A nanobody against a bacterial TetR family transcriptional regulator

The nanobody covers a mostly helical surface of this TetR family regulator, where two stretches far apart in sequence form a patch of nonpolar and polar side chains bordered by charged ones. Nothing here is measured: both structures and outcomes are computed predictions.

Target sequence: MSTIDSSSSMAGQRGPTEHGVRDQIVDAAREHFSRFGYGKTTVADLAKAIGFSKAYIYKFFDSKQAIGQAICTQTLEQVFAGGTAGLVEGKSASDKLRRFFNGIVTASAELFFEDKMLYDIAAHAAEERWPSVIAYMERAEETLKAIILAGREAGEFERKTPIDETCEAILLAMQSFMNPLMLKHNLEGLPEDPAKVINLVLRSLAP

Starting nanobody, numbered sequentially rather than by an antibody scheme: EVQLVESGGGLVQAGGSLRLSCVASGIDFKKSILAWYRQPPGNERDWVATILGDHTRYADSVKGRFTVSRDNAKNTLYLQMNSLEPEDTATYYCWDFTDDIWGQGTLVTVSS

The two are predicted to dock like this:
């Protein structure tokens, strides 16, 4: 039986060869940027390091920044996963909110200390307002909004302030700890300073 | 059941040493920001030390005397306290910031 269409992959194997090569380039670039820095690395350097021609890399990425975007996306996905890892264990909307922000702060600080060069890519992306950082902040806002709405439905949070205003204010209050450009200047306040801010936020949400 | 349990407190003479332990059960510490706090009798809870990975930070009052560490295989946070002074008398708490869980505390009394 030939279930494999010659014009498409088998079910569940959507372009694994192209996906695999793209991921190979990103992984190699991530490793190279970690060792040598984003700013000092050229696409030619990457091509040489992984044994591809520069032209072949350009089949997958339009520029060094496109490669940096992919790395930043991966990195911020790991940070975001740190924020969501404990949500299922949250006993209330208040508990979920704490776990969300504490998880992001923890994962971001871990990145700074364990892989400073990748942290610096994320900070550069934040300063330059790369799509990867914008998407990260939008996902954070969506998650926050879901938590706040659940807390309102449960009678745990107030309903007077418009939902979008509430979420925007909370994200602004947490910028010092969620924004890679700012967290590096606030490390001496960990963990107490983000805890102070989230306590104030939770008091403001009380019905 | 998730909990943090401190131990190793007790009575010690000034100049002495103690090692506090904080053991987690029902949860894994290894990626958490962990901290020690203390509450002197009749006072508010004060920060003592923080550890994230290998990065450590200390309150000025304990620098050079106290060392925070952890053993991820044992899921345990430690505080080595040397050159103890009467003003170090307090109930010592561990805090897992990442999971937002506090221990119940262990009392350290430093006599002159």
């Amino acid at each position: 039986m030939s279930t494999i269409d010659s014009s498409s992959s088998m079910a569940g194997q959507r372009g694994p060869t192209e996906h695999g090569v793209r991921d190979q380039i990103v992984d190699a670039a991530r490793e190279h940027f970690s060792r040598f820095g984003y700013g000092k690395t050229t696409v030619a350097d990457l091509a040489k390091a992984i044994g591809f021609s520069k032209a072949y890399i350009y089949k997958f990425f339009d520029s060094k920044q496109a490669i940096g975007q992919a790395i930043c996306t991966q990195t911020l996905e790991q940070v975001f996963a740190g924020g969501t890892a404990g949500l299922v264990e949250g006993k209330s909307a208040s508990d979920k909110l704490r776990r969300f922000f504490n998880g992001i702060v923890t994962a971001s600080a871990e990145l700074f200390f364990e892989d400073k060069m990748l942290y610096d890519i994320a900070a550069h992306a934040a300063e330059e307002r790369w799509p990867s950082v914008i998407a990260y902040m939008e996902r954070a806002e969506e998650t926050l909004k879901a938590i706040i709405l659940a807390g309102r439905e449960a009678g745990e949070f107030e309903r007077k302030t418009p939902i979008d205003e509430t979420c925007e204010a909370i994200l602004l209050a947490m910028q010092s700890f969620m924004n890679p450009l700012m967290l590096k200047h606030n490390l001496e306040g960990l963990p107490e300073d983000p805890a102070k801010v989230i306590n104030l936020v939770l008091r403001s949400l009380a019905p | 059941e998730v909990q943090l349990v401190e131990s190793g407190g007790g009575l010690v003479q000034a100049g002495g040493s103690l090692r506090l332990s904080c053991v987690a059960s029902g949860i894994d510490f290894k990626k958490s920001i962990l901290a020690w706090y203390r509450q002197p009798p009749g006072n508010e809870r004060d920060w003592v030390a923080t550890i994230l990975g290998d990065h450590t930070r200390y309150a000025d009052s304990v620098k050079g005397r106290f060392t925070v560490s952890r053993d991820n295989a044992k899921n345990t946070l430690y505080l080595q306290m040397n050159s103890l002074e009467p003003e170090d008398t307090a109930t010592y708490y561990c805090w897992d910031f990442t999971d937002d869980i506090w221990g119940q505390g262990t009392l350290v009394t430093v006599s002159s």

In the starting model, binder Ile33 and Ala35 in CDR1, Thr50 in CDR2, and Trp95 and Phe97 in CDR3 gather around target Pro191. CDR2 also reaches target Phe113 and Glu188, while CDR3 meets target Arg98, Asn102 and Thr106. Each mutant is built on and compared with the parent sequence, meaning the best design so far.

R57K with T98V: predicted binding deteriorates sharply versus the parent sequence. Binder Arg57 in CDR2 hydrogen-bonds to the backbone of target Glu188 and Leu190, and binder Thr98 in CDR3 to target Thr106. Lysine keeps the charge with less reach, and valine removes the hydroxyl. The mutant cannot be placed reliably on the target, so its contacts are unknown.

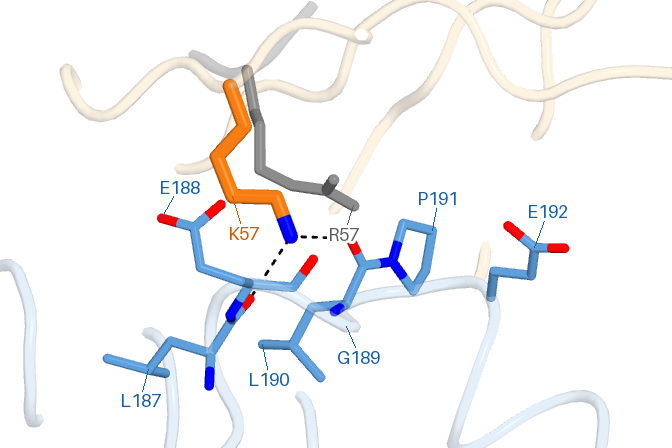
R57K beside target Glu188 and Leu190, with the old side chain gray, the new one orange and target residues blue. Dashes in these pictures mark polar contacts in a single prediction; the description keeps to bonds found in a majority of the models.

Under A35L, H55R and D100G, the modelled affinity moves far downward. In the parent, binder Ala35 rests on target Pro191, His55 in CDR2 on target Phe113, and Asp100 in CDR3 forms a salt bridge with target Arg98. No dependable complex emerges. Crowding at the proline, loss of a ring contact and loss of the charge pair are all possible causes.

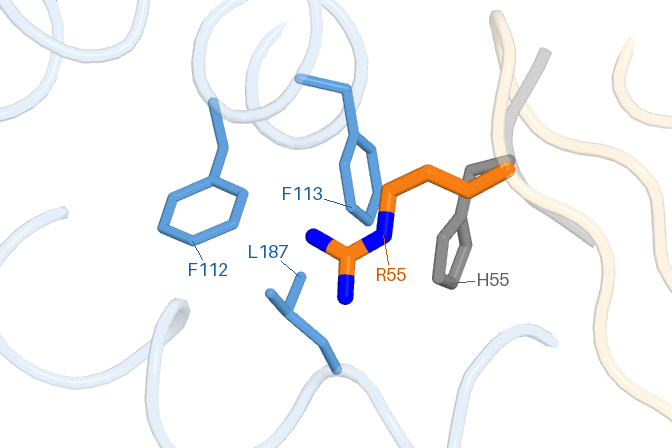
H55R overlaid on the parent's pose, near target Phe112, Phe113 and Leu187.

On this prediction, I33W and F97M would make binding much weaker. Binder Ile33 lies against target Thr106 and Pro191. Binder Phe97 fits among target Asn102, Val105, Pro191 and Pro194, and its backbone hydrogen-bonds to that asparagine. Tryptophan may be too bulky, and methionine a poor substitute for a flat ring, but the mutant's placement is too uncertain to tell.

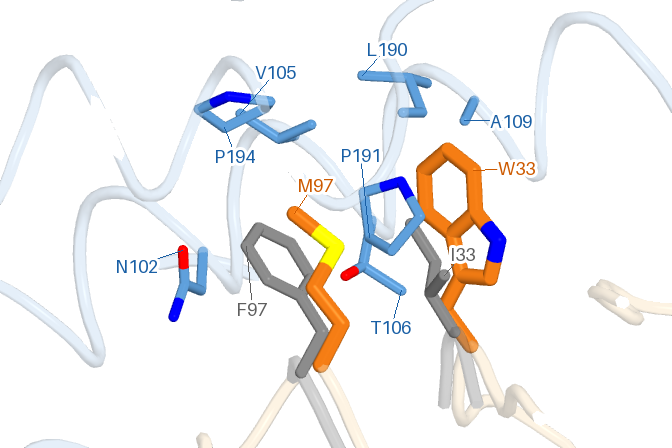
F97M and I33W with target Asn102, Val105, Thr106 and Pro191.

With R57T, F97L and D100F, computed binding deteriorates severely, and the model finds no convincing arrangement. Threonine is probably too short to reach the target backbone as Arg57 does, leucine offers target Pro191 less surface than a ring, and phenylalanine cannot form a salt bridge with target Arg98.

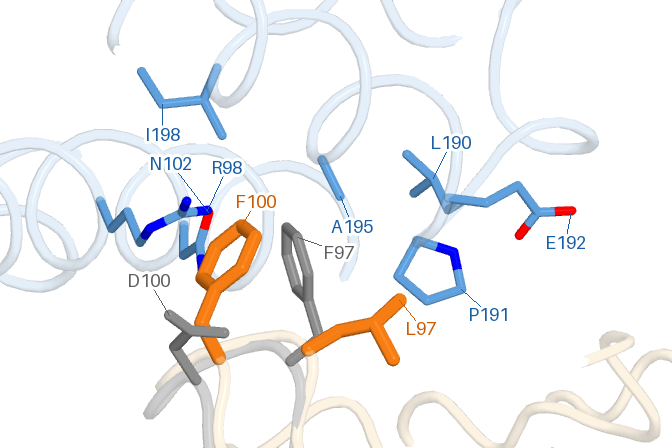
F97L and D100F overlaid on the parent's pose, near target Arg98, Asn102 and Pro191.

Under I33T and F97Y, the expected affinity falls steeply. Both substitutions bring a hydroxyl to side chains that touch target Pro191 in the parent. Burying a polar group without a partner is costly, which may be the trouble here, although there is no trustworthy pose to check.

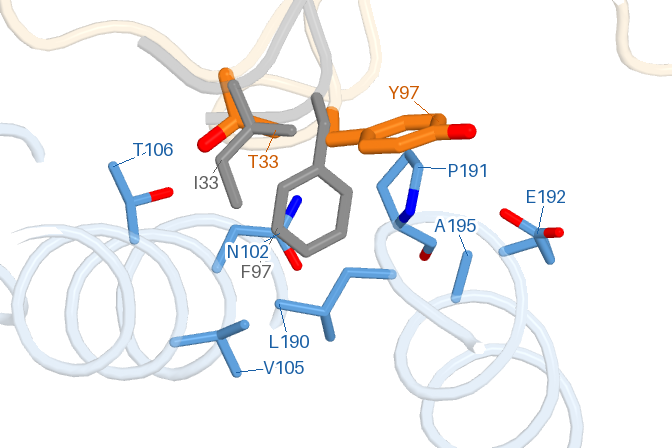
F97Y and I33T overlaid on the parent's pose, among target Val105, Thr106 and Pro191.

T50A and T98Y are predicted to make binding much weaker. Binder Ala50 still touches target Pro191. Binder Tyr98 gives up the hydrogen bond to target Thr106, lies against target Asn102 and Gly103, and bonds to the asparagine through its backbone. The nanobody shifts: its Ile33 leaves target Thr106, and its Leu52 trades target Ala109 for Leu190. The large ring may fit only by displacing the rest of the interface.

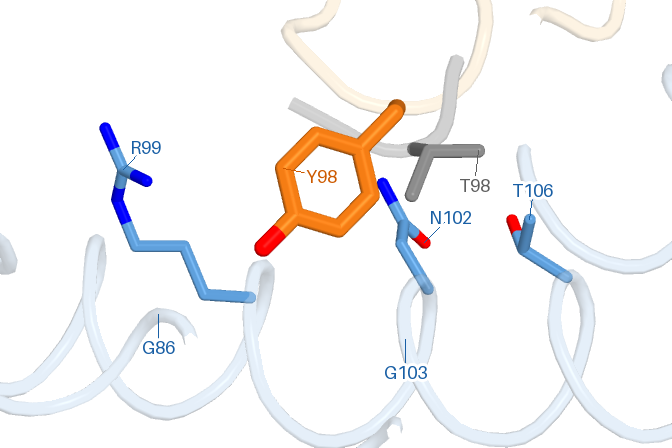
T98Y beside target Asn102, Gly103 and Thr106.

R57I, F97M and D99E: modelled binding deteriorates greatly, with no credible docking. Binder Asp99 in CDR3 only grazes target Arg99, and glutamate keeps its charge. Losing the hydrogen bonds of binder Arg57 or the ring of Phe97 seems a likelier cause, though the three effects cannot be separated.

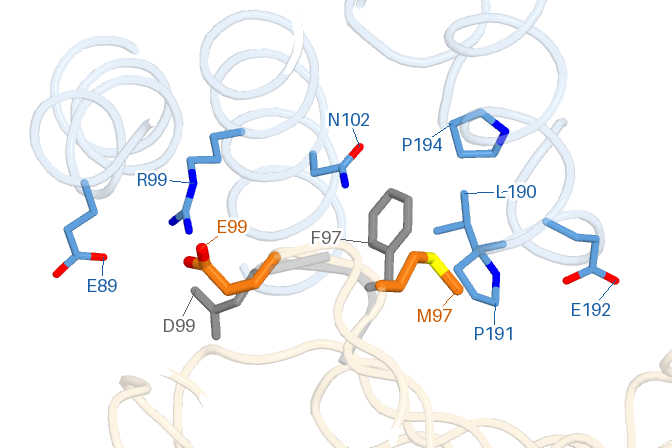
F97M and D99E overlaid on the parent's pose, near target Arg99, Asn102 and Pro191.

Under T50I and T98L, the predicted affinity moves downward. Binder Ile50 touches target Leu190 as well as Pro191, and binder Leu98 exchanges the bond to target Thr106 for packing and a backbone hydrogen bond at target Asn102. Binder Tyr37 now meets target Glu192, and binder Asp99 forms a salt bridge with target Arg99. These mostly added contacts do not explain the decline.

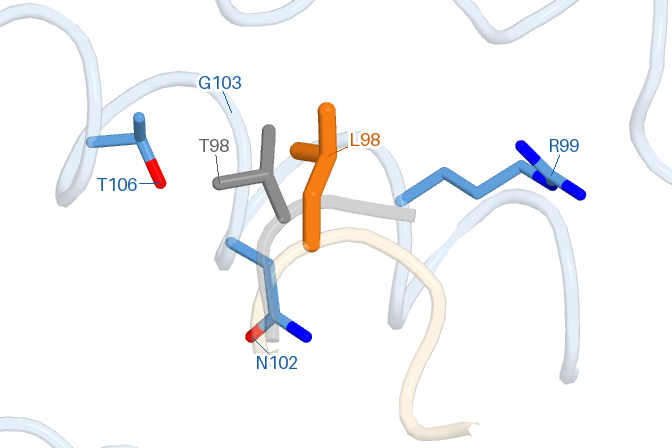
T98L with target Arg99, Asn102, Gly103 and Thr106.

On this prediction, T50S and D54S would make binding stronger. In CDR2, binder Ser50 only brushes target Leu190 and Pro191, where threonine pressed on the proline, and position 54 has no lasting contact before or after. The contacts leave the gain unexplained, though removing a negative charge near the target's glutamates may help. Both substitutions enter the parent sequence.

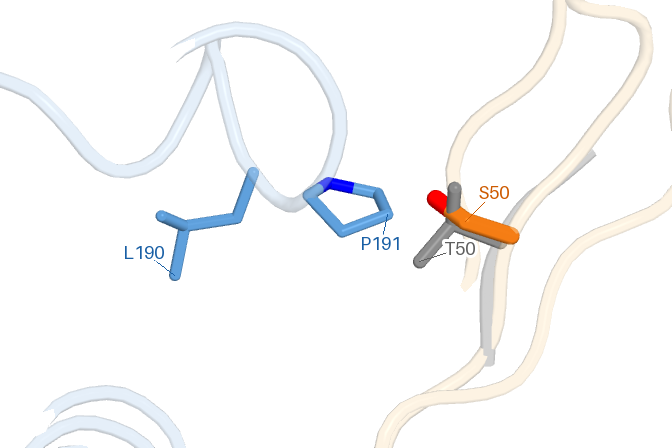
T50S beside target Leu190 and Pro191.

With R57P and T98A, computed binding deteriorates sharply versus the new parent sequence. There, binder Arg57 pairs with target Glu188 and Glu192 in addition to bonding to the target backbone. Proline can do neither and may distort the strand, while alanine cannot keep the side-chain bond to target Thr106. The mutant's position is unresolved.

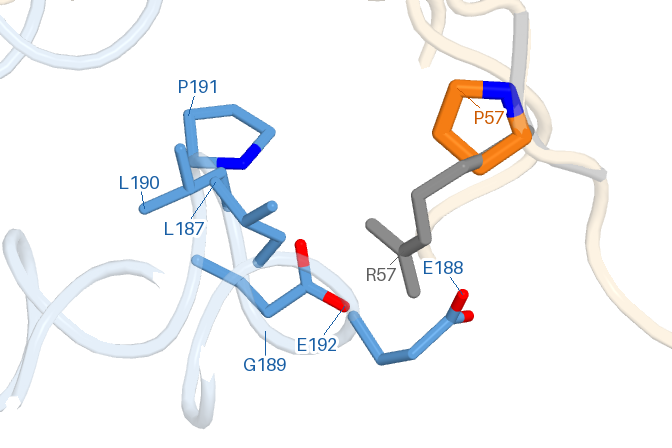
R57P overlaid on the parent's pose, near target Glu188, Leu190 and Glu192.

Under I33M, R57K and D99T, the modelled affinity moves upward. Binder Met33 keeps target Thr106 and Pro191 and also reaches Leu190, as suits a long, flexible nonpolar chain. Binder Lys57 retains the bonds to the target backbone without the salt bridges, and binder Thr99 settles against target Arg99. Elsewhere, binder Leu52 gains target Glu110, and binder Thr98 moves its packing from target Thr106 to Asn102, adding a backbone hydrogen bond. All three substitutions carry forward with shared credit, and lysine at 57 is evidently tolerated in this company.

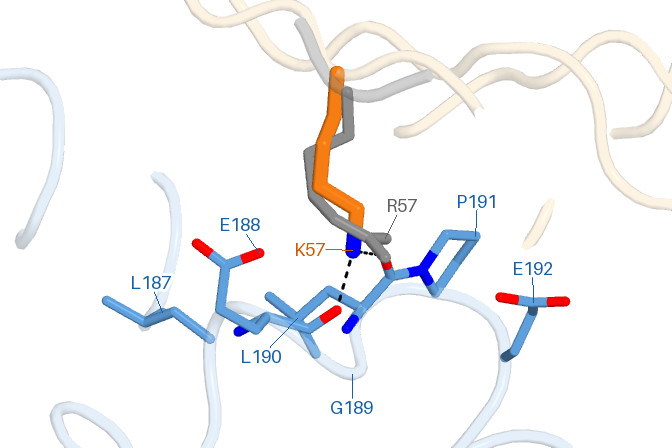
R57K with target Glu188, Gly189, Leu190 and Glu192.

L52V, S54I and W95F are expected to make binding far weaker. In the parent, binder Leu52 spans target Ala109, Glu110 and Phe113, the backbone of binder Ser54 bonds to target Glu114, and binder Trp95 covers target Pro191 and Ala195. No reliable complex forms in the model. Shrinking two packing residues may leave gaps, and isoleucine may sit poorly beside a carboxylate.

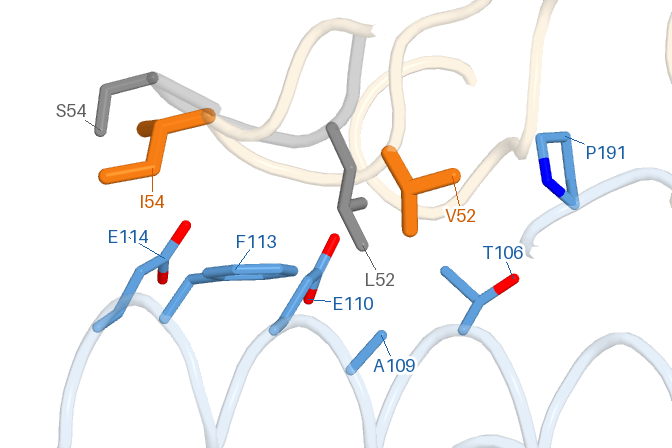
L52V and S54I near target Ala109, Glu110, Phe113 and Glu114.

T98I with D100S: predicted binding improves over the parent sequence. Binder Ile98 keeps the backbone bond to target Asn102 and spreads its packing to target Arg99, Gly103 and Thr106. Binder Ser100 replaces the salt bridge to target Arg98 with a hydrogen bond, while binder Ser50 loses its packing against target Pro191. Fuller coverage of the helix beside the glycine plausibly helps, but neither substitution is tested alone. Both are kept.

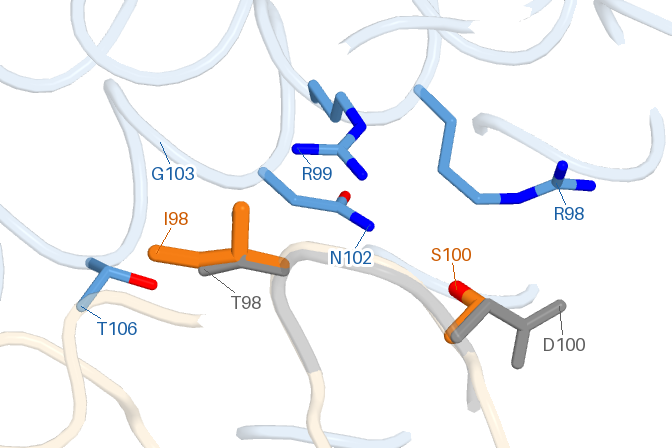
T98I and D100S with target Arg98, Arg99, Asn102, Gly103 and Thr106.

Under M33I, G53A and K57L, the computed affinity drops steeply, and the nanobody has no well-defined placement. Position 33 reverts to a residue that did not reach target Leu190, and leucine cannot donate the hydrogen bonds of Lys57. Binder Gly53 in CDR2 hardly meets target Glu114, so any cost there may lie in loop shape.

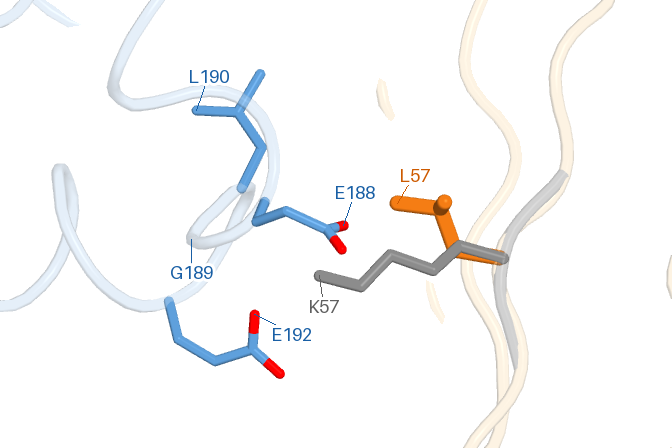
K57L overlaid on the parent's pose, beside target Glu188 and Leu190.

On this prediction, W95Y, F97I and I98Y would make binding much weaker. Both CDR3 aromatics against target Pro191 become smaller, while a large ring replaces the isoleucine beside target Gly103. A poorer match in shape is a reasonable guess, but the modelled pose is too doubtful to supply new contacts.

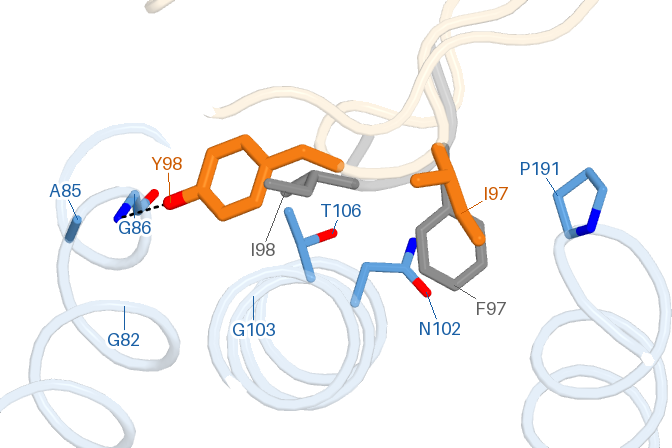
I98Y and F97I near target Asn102, Gly103, Thr106 and Pro191.

With M33I and I98T, both returns to starting residues, modelled binding deteriorates greatly. Binder Ile33 holds target Thr106 and Pro191 but loses Leu190. Binder Thr98 merely skims the helix that isoleucine covered, and the backbone bond to target Asn102 is gone. This supports the value of Met33 and Ile98 as a pair, without showing each one's share.

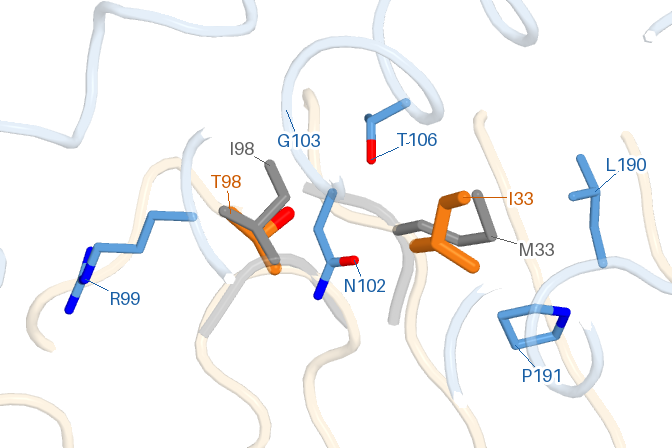
I98T and M33I with target Asn102, Thr106, Leu190 and Pro191.

Under S54N, H55Y and T99Q, the expected affinity moves far downward. Binder Ser54 bonds to target Glu114 through both backbone and side chain, whereas asparagine makes no stable contact. Binder Tyr55 stays on target Phe113, and binder Gln99 gains a hydrogen bond and packing with target Arg99, which threonine only brushes in this parent. The lost bonds to the glutamate may outweigh that gain.

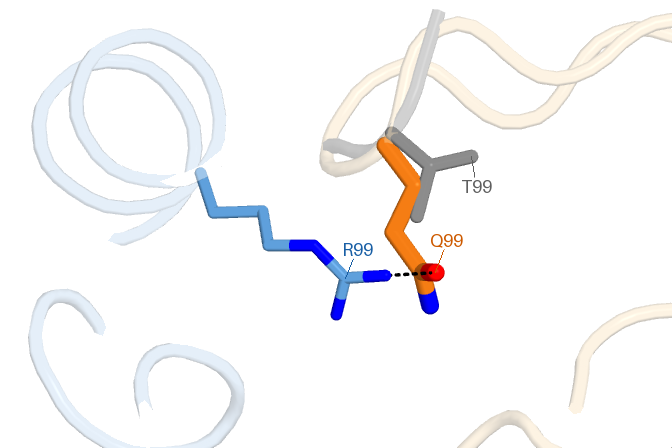
T99Q beside target Arg99.

F97K and I98V are predicted to make binding far weaker. Lysine would put a charge where the binder's ring meets target Val105, Pro191 and Pro194, and valine trims the side chain lying over target Gly103. The buried charge seems the greater liability, though no dependable pose is available to confirm it.

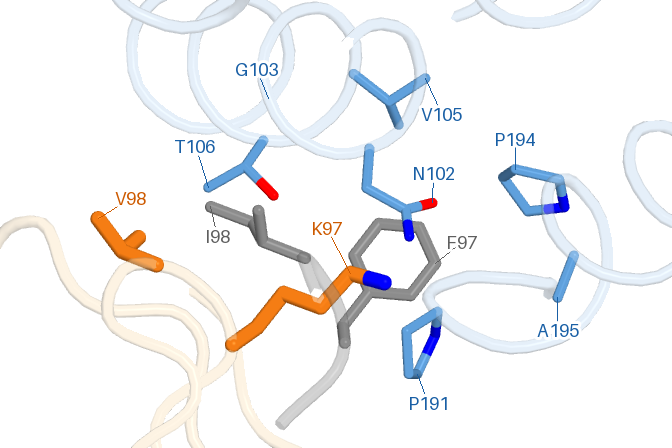
F97K and I98V among target Asn102, Gly103, Val105, Pro191 and Pro194.

The best design carries I33M, T50S, D54S, R57K, T98I, D99T and D100S. It is predicted to bind far better than the starting nanobody, and its interface is modelled with confidence.

Final sequence: EVQLVESGGGLVQAGGSLRLSCVASGIDFKKSMLAWYRQPPGNERDWVASILGSHTKYADSVKGRFTVSRDNAKNTLYLQMNSLEPEDTATYYCWDFITSIWGQGTLVTVSS

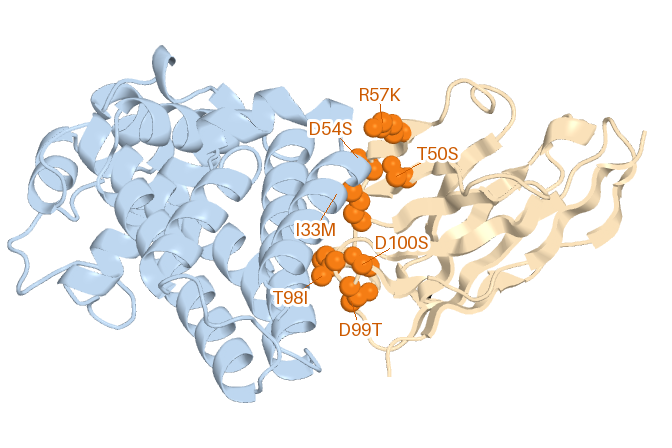
The whole final complex, with the target pale blue, the binder pale orange and side chains that differ from the start as orange spheres.

The predictions favor a nonpolar core around target Pro191: a flexible methionine at binder position 33 that also reaches target Leu190, and the aromatic binder residues Trp95 and Phe97. Every mutant replacing either ring fares much worse, although always alongside other substitutions. At binder position 98 they favor isoleucine, lying along the target helix from Arg99 to Thr106. Hydrophobicity alone may not suffice there, since mutants carrying alanine, valine, leucine or tyrosine all lose ground. Binder Leu52 and His55 extend the packing to target Phe113.

Around that core, the predictions favor hydrogen-bonding side chains: lysine or arginine at binder position 57 for the backbone of target Glu188 and Leu190, serine at 54 for target Glu114, and serine at 100 for target Arg98, where a salt bridge appears dispensable. Small polar residues sit at binder positions 50 and 99. In the final model, binder Glu1 and Lys31 also pair with target Lys91 and Glu110 respectively, and binder Trp47 rests on target Glu192. The changes to avoid, on these predictions, are added charge or polarity at binder positions 33 and 97, smaller side chains at 52, 95 and 97, a bulky ring at 98, and anything at 57 that lacks a long hydrogen-bond donor.